The binder studied here covers a mostly helical face of its target, an SMI1/KNR4 family protein from Bacteroidales. This face mixes greasy and aromatic side chains with scattered charges, and a strand and some loops flank it. Every structure here is modelled, and each verdict on binding is likewise computed, from how a structure prediction model rates the interface, with nothing measured at the bench.

Target sequence: MITPIKKGQKVWWDAPIHEKTGEYDVLAVDHTRNMVRIGSEEETFETSPEYLTLTCPISEEDRQQVDKQKEHYRTLGKQGLELMRDIVSRFDDEEFSVEGYSVPVCDEDHDPCCVYGFSVKDGKLYASLDYDSGDIREVPVDSLRIGEIFDAFCELIENL

Starting binder sequence: MMKLKDVKEDKKYIESVKEYKEYEETKYKLANKIAKKIMKGKKGEDYEEKKQKLIDKLLDQMR

Predicted structure:
Amino acid sequence: MITPIKKGQKVWWDAPIHEKTGEYDVLAVDHTRNMVRIGSEEETFETSPEYLTLTCPISEEDRQQVDKQKEHYRTLGKQGLELMRDIVSRFDDEEFSVEGYSVPVCDEDHDPCCVYGFSVKDGKLYASLDYDSGDIREVPVDSLRIGEIFDAFCELIENL
Amino acid sequence: MMKLKDVKEDKKYIESVKEYKEYEETKYKLANKIAKKIMKGKKGEDYEEKKQKLIDKLLDQMR
């Protein structure tokens, strides 16, 4: 045992599943079982403290830059959503789709699909999604990863 | 009536595409810089694979 791990600390987890390796918050410490509950915005895990490092390998300056990029992404997302909606609303029937071409994206549950068009309904922007199953859905873009959708929007525009 | 070429010439559209491209470039440079720091002094057959997985993880954290 090196340094006592406490709730609220940031730790680096060298995960057994390598794609899960990264920075997490300590959510709880179970001293009886010698286990630590860690988490991120999306997931929680339980791990032995031997896989955790209190010394973050990411410098404070680099961490601040990561946080700045996340905030910049949110700002770009709002701007992109408004722009896409404005553009789509100027098409006939406030919609467009691309025949024979679609772009891989993730839906609101992070499941893979493809976007092939956009529409505006009641002032709200929707993406037209299709799935390998053959299912087709119209999903509000504000429930999706807007930056990913903006890239797909641009790609659809460039390929017609 | 909106046509495809009218979108490509829209100033706001052009500026947004530029901003997103610059953001993606900045994000990748930052992720690569951090991944290099984390991987410093590490070696092994899986070095490049582990480094790329770190880059991908860092890029995901910035979305």

The binder is a small bundle of three helices. In the starting model, helix 1 and the first half of helix 2 lie along the target's Ile87, Phe150, Phe153 and Ile157. Farther along helix 2, Tyr20 and Tyr23 sit against Leu76 and Tyr73, and Lys33 and Lys37 form salt bridges with the target's Asp62. Helix 3 adds lighter contacts, including one between Leu54 and the target's Trp12.

Trial 1 puts lysine in place of Met2 and tryptophan in place of Tyr13. The pair is predicted to bind far more weakly than the starting design, which remains the best design so far. Met2, in the loop before helix 1, rests on the target's Arg90 and Phe91 and shares a backbone-to-backbone hydrogen bond with Arg90. Tyr13, on helix 2, fits among Ile87, Phe153, Cys154 and Ile157. The variant has no reliable modelled pose, so its new contacts can't be read. Lysine would bring a second positive charge near Arg90, a possible part of the problem.

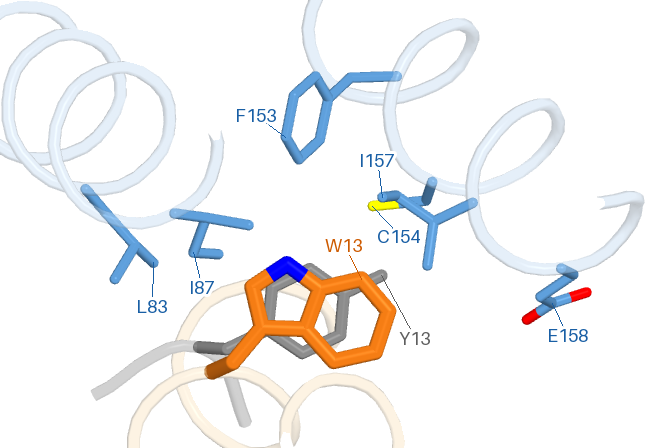
Tryptophan in place of Tyr13, with the old side chain in gray, the new one in orange and the target's Leu83, Ile87, Phe153, Cys154, Ile157 and Glu158 in blue. Only one of the repeated predictions is pictured each time, with dashes for its possible hydrogen bonds; the text counts only contacts that most of the models share.

Trial 2 makes four mutations: glutamate in place of Tyr23, lysine in place of Leu30, leucine in place of Lys57 and tyrosine in place of Met62. The set is strongly disfavored by the calculation and is not kept. Tyr23 packs against the target's Gln69, His72, Tyr73 and Leu76, and its side chain hydrogen-bonds to the backbone of Gln69. Leu30 lies on Gln65 and Val66, Met62 on Val66 and Gln69, while Lys57 only grazes the target. Again the model settles on no dependable placement. Charges at 23 and 30, where the old side chains pack closely, may be costly, but the four effects can't be separated.

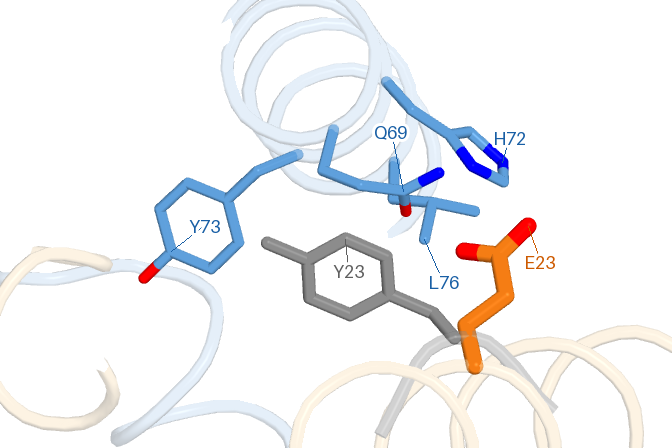
Glutamate in place of Tyr23, laid onto the earlier design's pose, near the target's Gln69, His72, Tyr73 and Leu76.

Trial 3 places asparagine at Tyr20 and valine at Leu30. A large predicted loss follows, and the starting design stands. Tyr20, in the middle of helix 2, packs on the target's Leu76 and Phe150 and hydrogen-bonds through its side chain to the backbone of Leu76. Leu30 covers Gln65 and Val66. The variant's own contacts are too uncertain to use. Asparagine is smaller and more polar than tyrosine, so it probably covers the greasy pair less well.

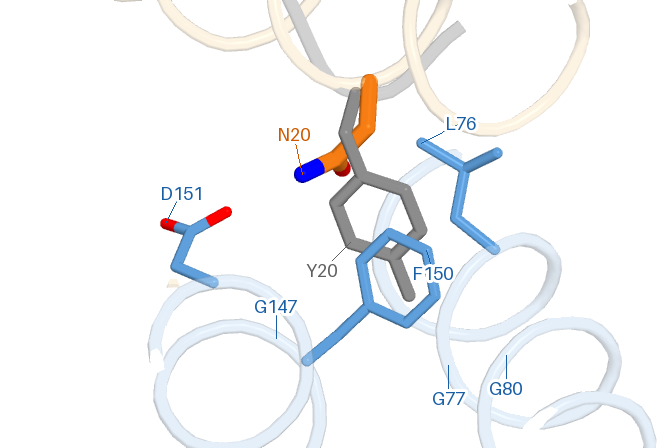
Asparagine in place of Tyr20, laid onto the earlier design's pose, near the target's Leu76, Gly77, Gly80, Gly147, Phe150 and Asp151.

Trial 4 swaps Val7 for methionine and Tyr13 for leucine. This version is predicted to bind far more weakly, and neither mutation is carried forward. Val7, on helix 1, packs on the target's Ile87, Phe91 and Ile157, and Tyr13 shares two of those neighbors, Ile87 and Ile157. No trustworthy pose emerges for the variant. Both newcomers are nonpolar, so greasiness alone doesn't seem to be enough here; leucine's lack of an aromatic ring may matter.

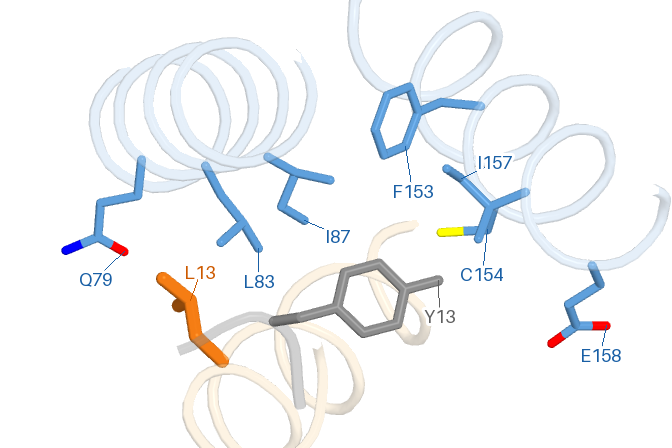
Leucine in place of Tyr13, near the target's Gln79, Leu83, Ile87, Phe153, Cys154, Ile157 and Glu158.

Trial 5 combines glycine in place of Tyr20 with phenylalanine in place of Leu54. The calculation disfavors the pair by a wide margin, and the best design so far is unchanged. Tyr20 has the packing and hydrogen bond described above, whereas Leu54, on helix 3, touches the target at Trp12. The model can't place this variant with confidence. Glycine has no side chain to replace what tyrosine provides, which plausibly accounts for some of the loss.

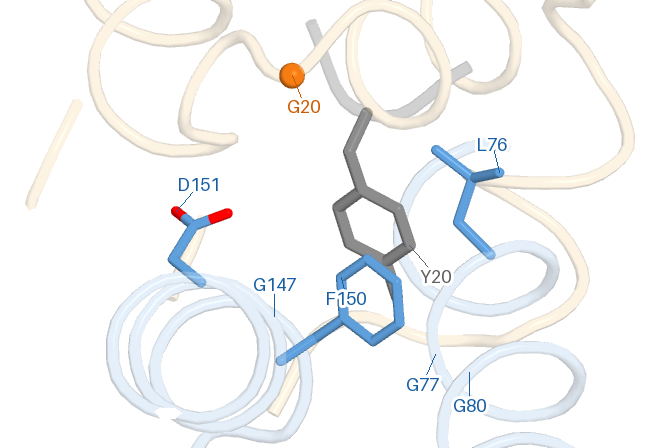
Glycine in place of Tyr20, laid onto the earlier design's pose, near the target's Leu76, Gly77, Gly80, Gly147, Phe150 and Asp151.

Trial 6 introduces lysine at Tyr23 and valine at Ile34. Predicted binding falls far below that of the starting design, which is retained. Tyr23 occupies the pocket formed by the target's Gln69, His72, Tyr73 and Leu76; Ile34 lies beside Asp62. With the new pose unresolved, only the old contacts offer guidance. They suggest that a flexible, charged lysine is a poor substitute for an aromatic ring at 23.

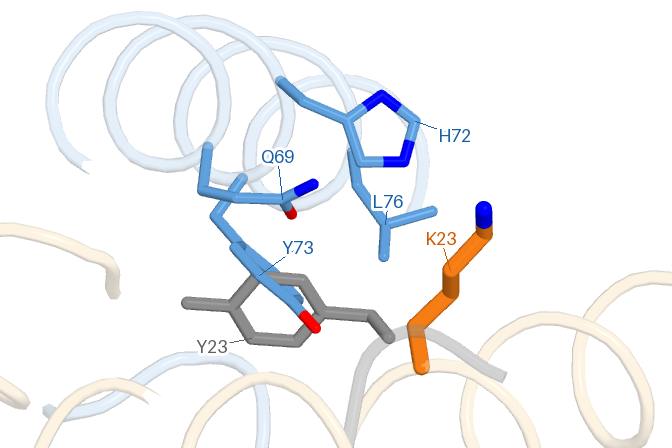
Lysine in place of Tyr23, near the target's Gln69, His72, Tyr73 and Leu76.

Trial 7 exchanges Leu4 for valine and Val17 for methionine. A large predicted loss results, so both original residues stay. Leu4, on helix 1, leans on the target's Leu160, and Val17, on helix 2, on Phe150. The variant's placement is unclear. Both positions remain nonpolar and only size and shape change, so the contacts don't explain so large a drop.

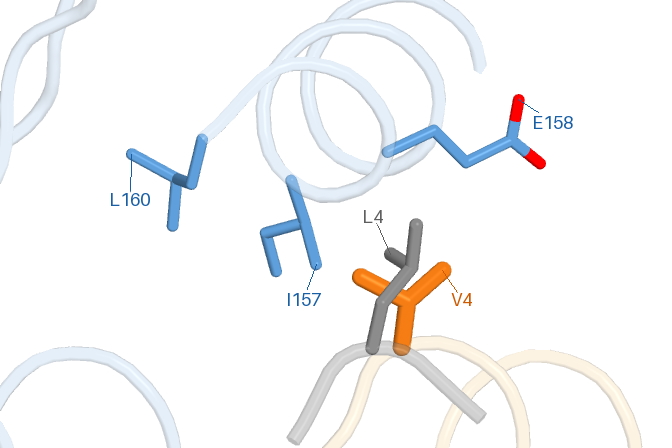
Valine in place of Leu4, near the target's Ile157, Glu158 and Leu160.

Trial 8 tries isoleucine at Met1 and phenylalanine at Leu54. It is predicted to bind more weakly, and the starting design is kept. Met1 merely brushes the target's Arg90 and Asp92, while Leu54 packs on Trp12. The modelled pose is again unreliable, and nothing in the old contacts says which mutation matters.

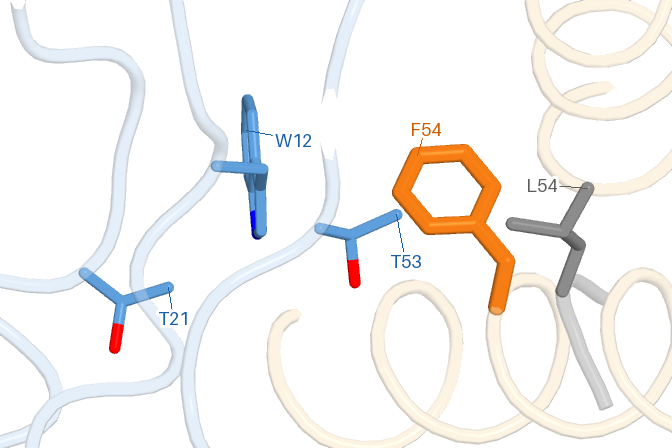
Phenylalanine in place of Leu54, near the target's Trp12, Thr21 and Thr53.

Trial 9 brings in phenylalanine at Met2 and isoleucine at Lys27. The pair is predicted to bind far more tightly, so both mutations enter the best design so far. Phe2 keeps the contacts with the target's Arg90 and Phe91 and adds Ile87, although the backbone hydrogen bond to Arg90 disappears. Lys27, on helix 2, had no steady partner; Ile27 packs on Gln69. Elsewhere, Lys50 now reaches His18 and Asp60 forms a salt bridge with Arg145. Extra nonpolar contact may help, but the two mutations arrive together.

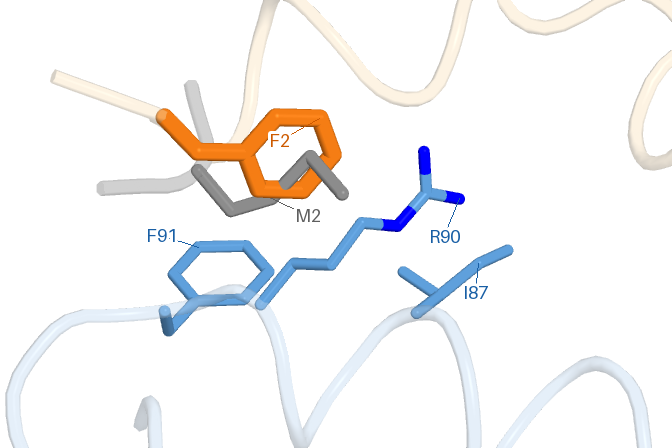
Phenylalanine in place of Met2, near the target's Ile87, Arg90 and Phe91.

Trial 10 returns position 2 from phenylalanine to methionine and adds alanine in place of Glu19, valine in place of Ile27 and glutamate in place of Gln61. This set is favored by the calculation, and all four changes are carried forward. Met2 gives up Ile87 but regains its backbone hydrogen bond with the target's Arg90. Ala19 only skims Leu76, Val27 still packs on Gln69, and Glu61 now lies against Val66 and Lys70. Ile38 also gains Ile58, and Lys42 forms a salt bridge with Asp14. Glutamate's charge is opposite to that of Lys70, one plausible contributor among several.

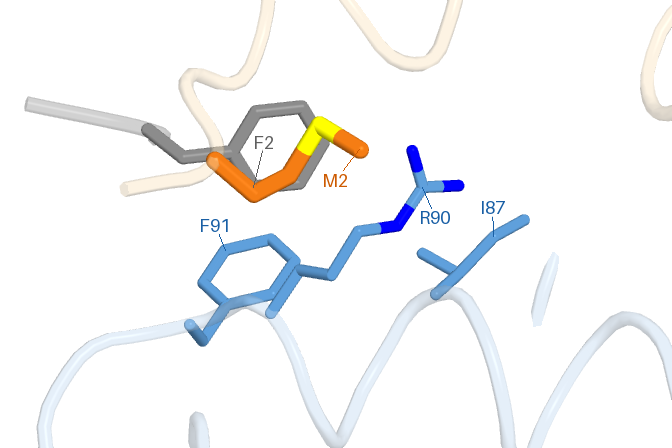
Methionine in place of Phe2, near the target's Ile87, Arg90 and Phe91.

Trial 11 replaces Tyr13 with methionine, Tyr20 with aspartate, Tyr23 with alanine and Ile38 with valine. It is predicted to bind far more weakly than the best design so far, which holds its place. The three tyrosines line helix 2 against the target's Ile87, Phe150, Leu76 and Tyr73, and Ile38 packs on Trp12, Pro57 and Ile58. The variant finds no credible pose. Losing three aromatic rings at once is the likeliest cause, though their shares can't be divided.

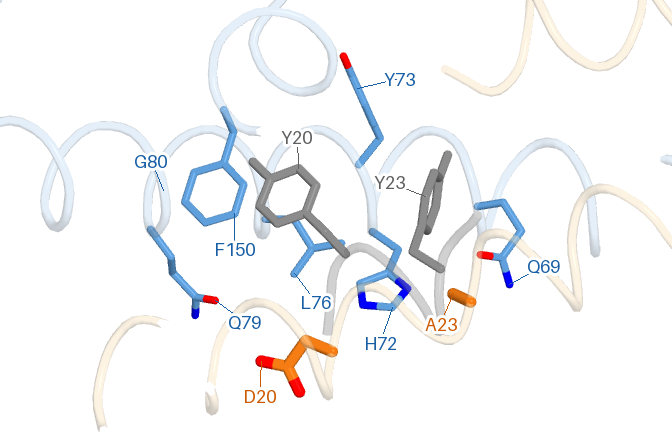
Aspartate in place of Tyr20 and alanine in place of Tyr23, laid onto the earlier design's pose, near the target's Gln69, His72, Tyr73, Leu76, Gln79, Gly80 and Phe150.

Trial 12 sets alanine at Lys8 and asparagine at Ile34. The predicted loss is large, and neither is adopted. Lys8, on helix 1, lies along the target's Ile157 and Glu158, while Ile34 packs on Ile58 and Asp62. The new arrangement can't be modelled reliably. Alanine removes a positive charge beside Glu158, which may contribute.

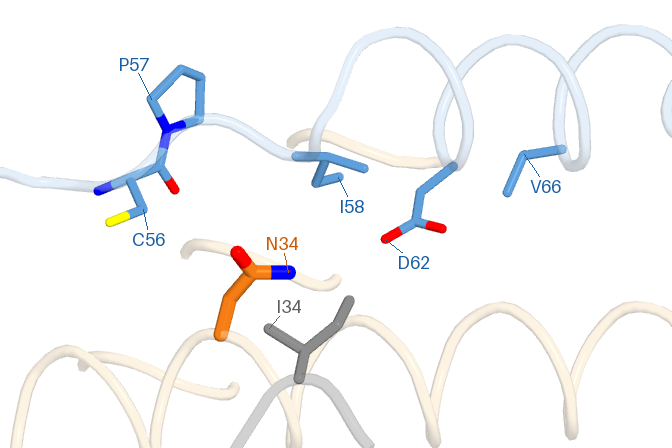
Asparagine in place of Ile34, near the target's Cys56, Pro57, Ile58, Asp62 and Val66.

Trial 13 installs leucine at both Met1 and Met2, phenylalanine at Leu30 and alanine at Asp46. The calculation disfavors this set heavily, leaving the best design so far in place. Phe30 keeps the target's Gln65 and Val66 and adds Asp62. Yet Leu1 and Leu2 lose their steady contacts with Asp92, Arg90 and Phe91, and Ala46 loses the hydrogen bond to His18. Salt bridges from Lys33 to Asp62 and from Lys42 to Asp14 vanish too. The added contact at 30 apparently doesn't offset these widespread losses.

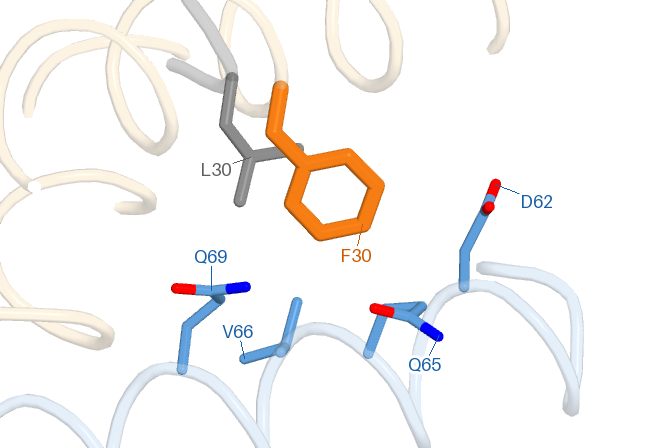
Phenylalanine in place of Leu30, near the target's Asp62, Gln65, Val66 and Gln69.

Trial 14 substitutes phenylalanine for Tyr23, valine for Ile34, serine for Lys37 and methionine for Lys50. Predicted binding is about level with the best design so far, which is kept without these mutations. Phe23 holds all of tyrosine's packing partners but loses the hydrogen bond to Gln69. Val34 still packs on the target's Ile58 and Asp62. Ser37 gives up the salt bridge with Asp62, and Met50 the one with Asp14. The aromatic ring seems to preserve most of what position 23 offers, though changes elsewhere could mask a small cost.

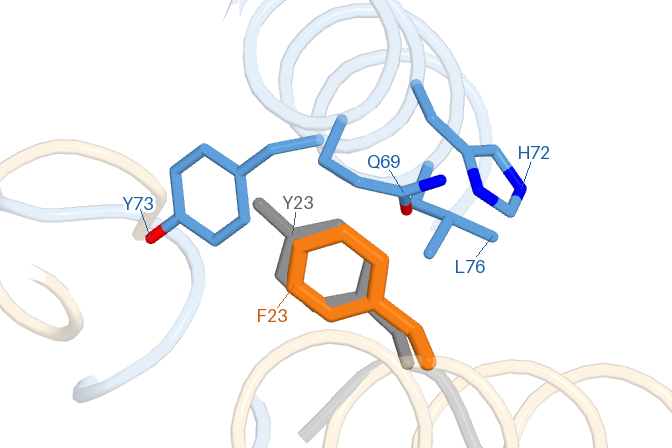
Phenylalanine in place of Tyr23, near the target's Gln69, His72, Tyr73 and Leu76.

Trial 15 has valine in place of Tyr23 and glycine in place of Asp46. It is predicted to bind more weakly and is set aside. Val23 still touches the target's His72, Tyr73 and Leu76, but loses both packing and hydrogen bond at Gln69. Gly46 drops its contact with His18, and salt bridges from Lys42 and Lys50 to Asp14 go as well. A new hydrogen bond from Glu24 to Tyr73 doesn't compensate. Valine is probably too small to fill tyrosine's place.

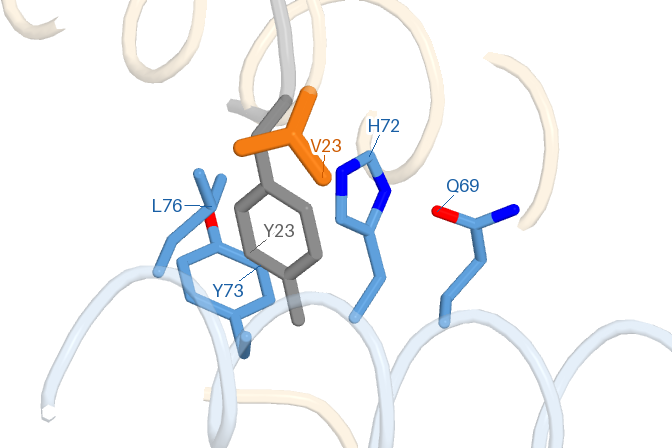
Valine in place of Tyr23, near the target's Gln69, His72, Tyr73 and Leu76.

Trial 16 pairs alanine at Val17 with glutamate at Tyr23. The result is a predicted loss, and the best design so far remains. Ala17 scarcely reaches the target's Phe150. Glu23 stays near His72, Tyr73 and Leu76 but loses Gln69, even as Glu24 and Tyr20 pick up new hydrogen bonds to Tyr73 and the backbone of Gly77. Less nonpolar cover at both positions is a reasonable explanation.

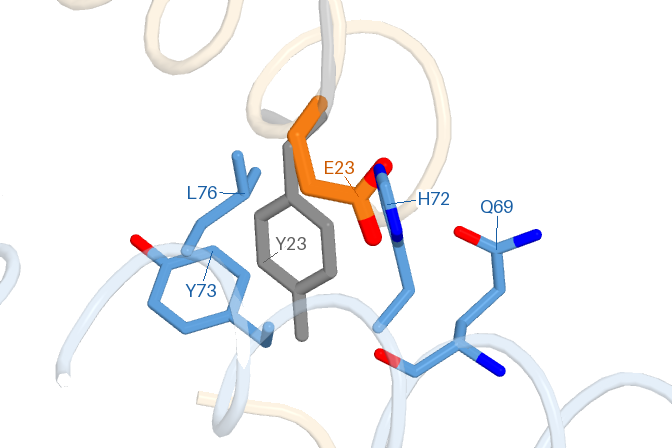
Glutamate in place of Tyr23, near the target's Gln69, His72, Tyr73 and Leu76.

Trial 17 uses serine at Tyr23 and valine at Ile38. This pair, too, is predicted to bind more weakly, and neither change is kept. Ser23 makes only glancing contact with the target residues that tyrosine covered. Val38 loses Trp12 and Pro57, keeping a light touch on Thr55 and Ile58. Both side chains are smaller, so reduced packing probably underlies the loss.

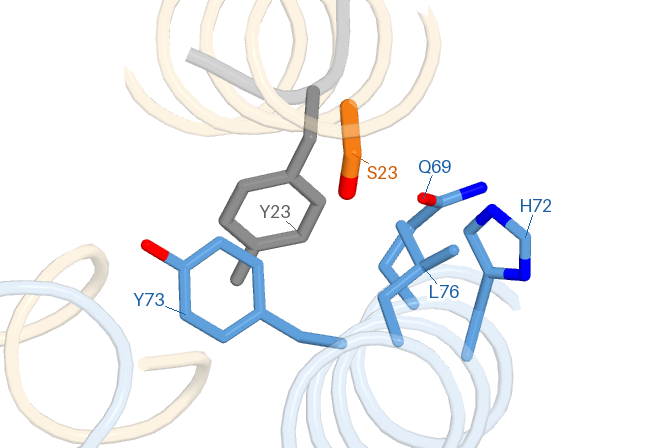
Serine in place of Tyr23, near the target's Gln69, His72, Tyr73 and Leu76.

Trial 18 puts lysine in place of Leu4 and isoleucine in place of Leu54. The pair is predicted to bind more tightly, and both mutations join the best design so far. Leu4 packed on the target's Ile157 and Leu160; Lys4 keeps Leu160, packs on Glu158 and hydrogen-bonds to its backbone. Ile54 sits more firmly on Trp12 than Leu54 did. Ile38 also gains a backbone-to-backbone hydrogen bond with Cys56, while Lys42 loses its salt bridge with Asp14. Lysine's positive charge suits a site beside Glu158, though Ile54 may share the credit.

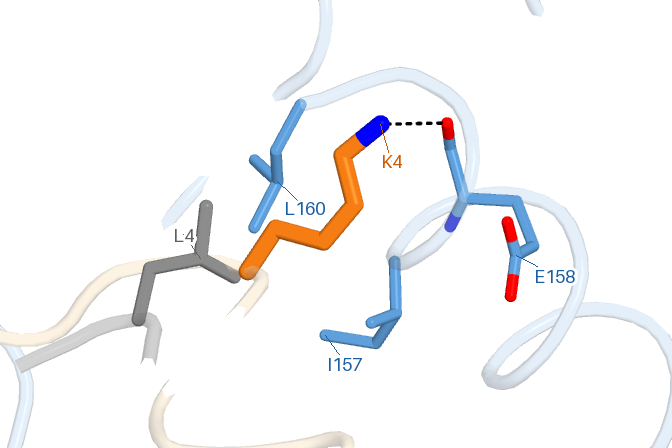
Lysine in place of Leu4, near the target's Ile157, Glu158 and Leu160.

Trial 19 tests isoleucine at Tyr20 and valine at Ile38. It is predicted to bind more weakly and is not taken up. Ile20 still packs on the target's Phe150 but loses Leu76, Gly147 and the hydrogen bond to Leu76's backbone. Val38 keeps its backbone bond with Cys56 and its packing on Thr55 and Ile58, but lets go of Trp12. Isoleucine has neither ring nor hydroxyl, which likely explains part of the loss.

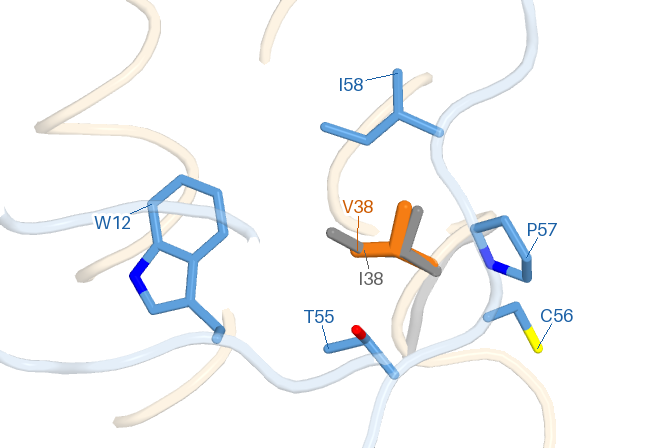
Valine in place of Ile38, near the target's Trp12, Thr55, Cys56, Pro57 and Ile58.

The overall best is therefore the design from trial 18, predicted to bind far more tightly than the start. It differs from it by Lys4, Ala19, Val27, Ile54 and Glu61.

Final binder sequence: MMKKKDVKEDKKYIESVKAYKEYEETVYKLANKIAKKIMKGKKGEDYEEKKQKIIDKLLDEMR

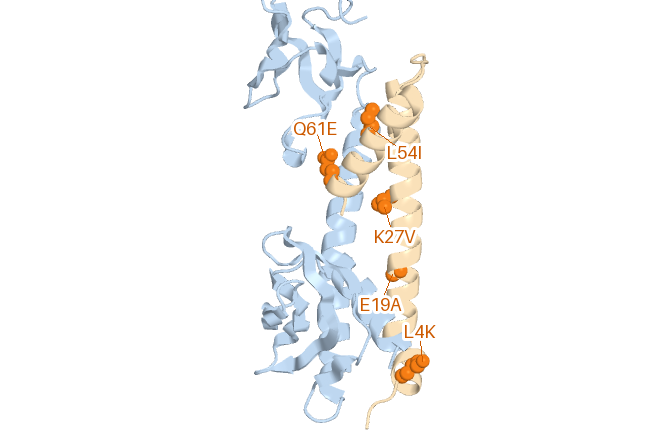
The whole final complex, with the target in pale blue, the binder in pale orange and the side chains that differ from the start as orange spheres.

What this target wants, as far as the predictions show, is a helix 2 that presents large aromatic side chains to its greasy groove. At 23 they favor an aromatic ring: phenylalanine appears in a set that holds level, while every set with a smaller or charged residue there does worse. Tyrosine is also the safest choice at 20, facing Leu76 and Phe150, and at 13, facing Ile87 and Phe153, although each replacement was tested alongside other mutations. Nonpolar residues suit 17, 30, 34 and 38, with valine apparently tolerated at 34. At 27, isoleucine and valine both appear in favored sets.

Charge belongs at the edges. Lysine at 4 and 8 fits beside the target's Glu158, Asp10 pairs with Arg90, and Glu61 lies near Lys70. Lys33 and Lys37 face Asp62, though the level result with Ser37 suggests that one of these salt bridges may be expendable. On helix 3, isoleucine at 54 suits Trp12. Position 2 is less settled: methionine and phenylalanine both occur in favored sets, lysine and leucine only in disfavored ones.

The predictions advise against trimming the helix 2 tyrosines, putting charge at 23 or 30, or assuming that one added contact will repay several lost ones. Because most of these lessons come from combined mutations, single changes would be the best way to test them.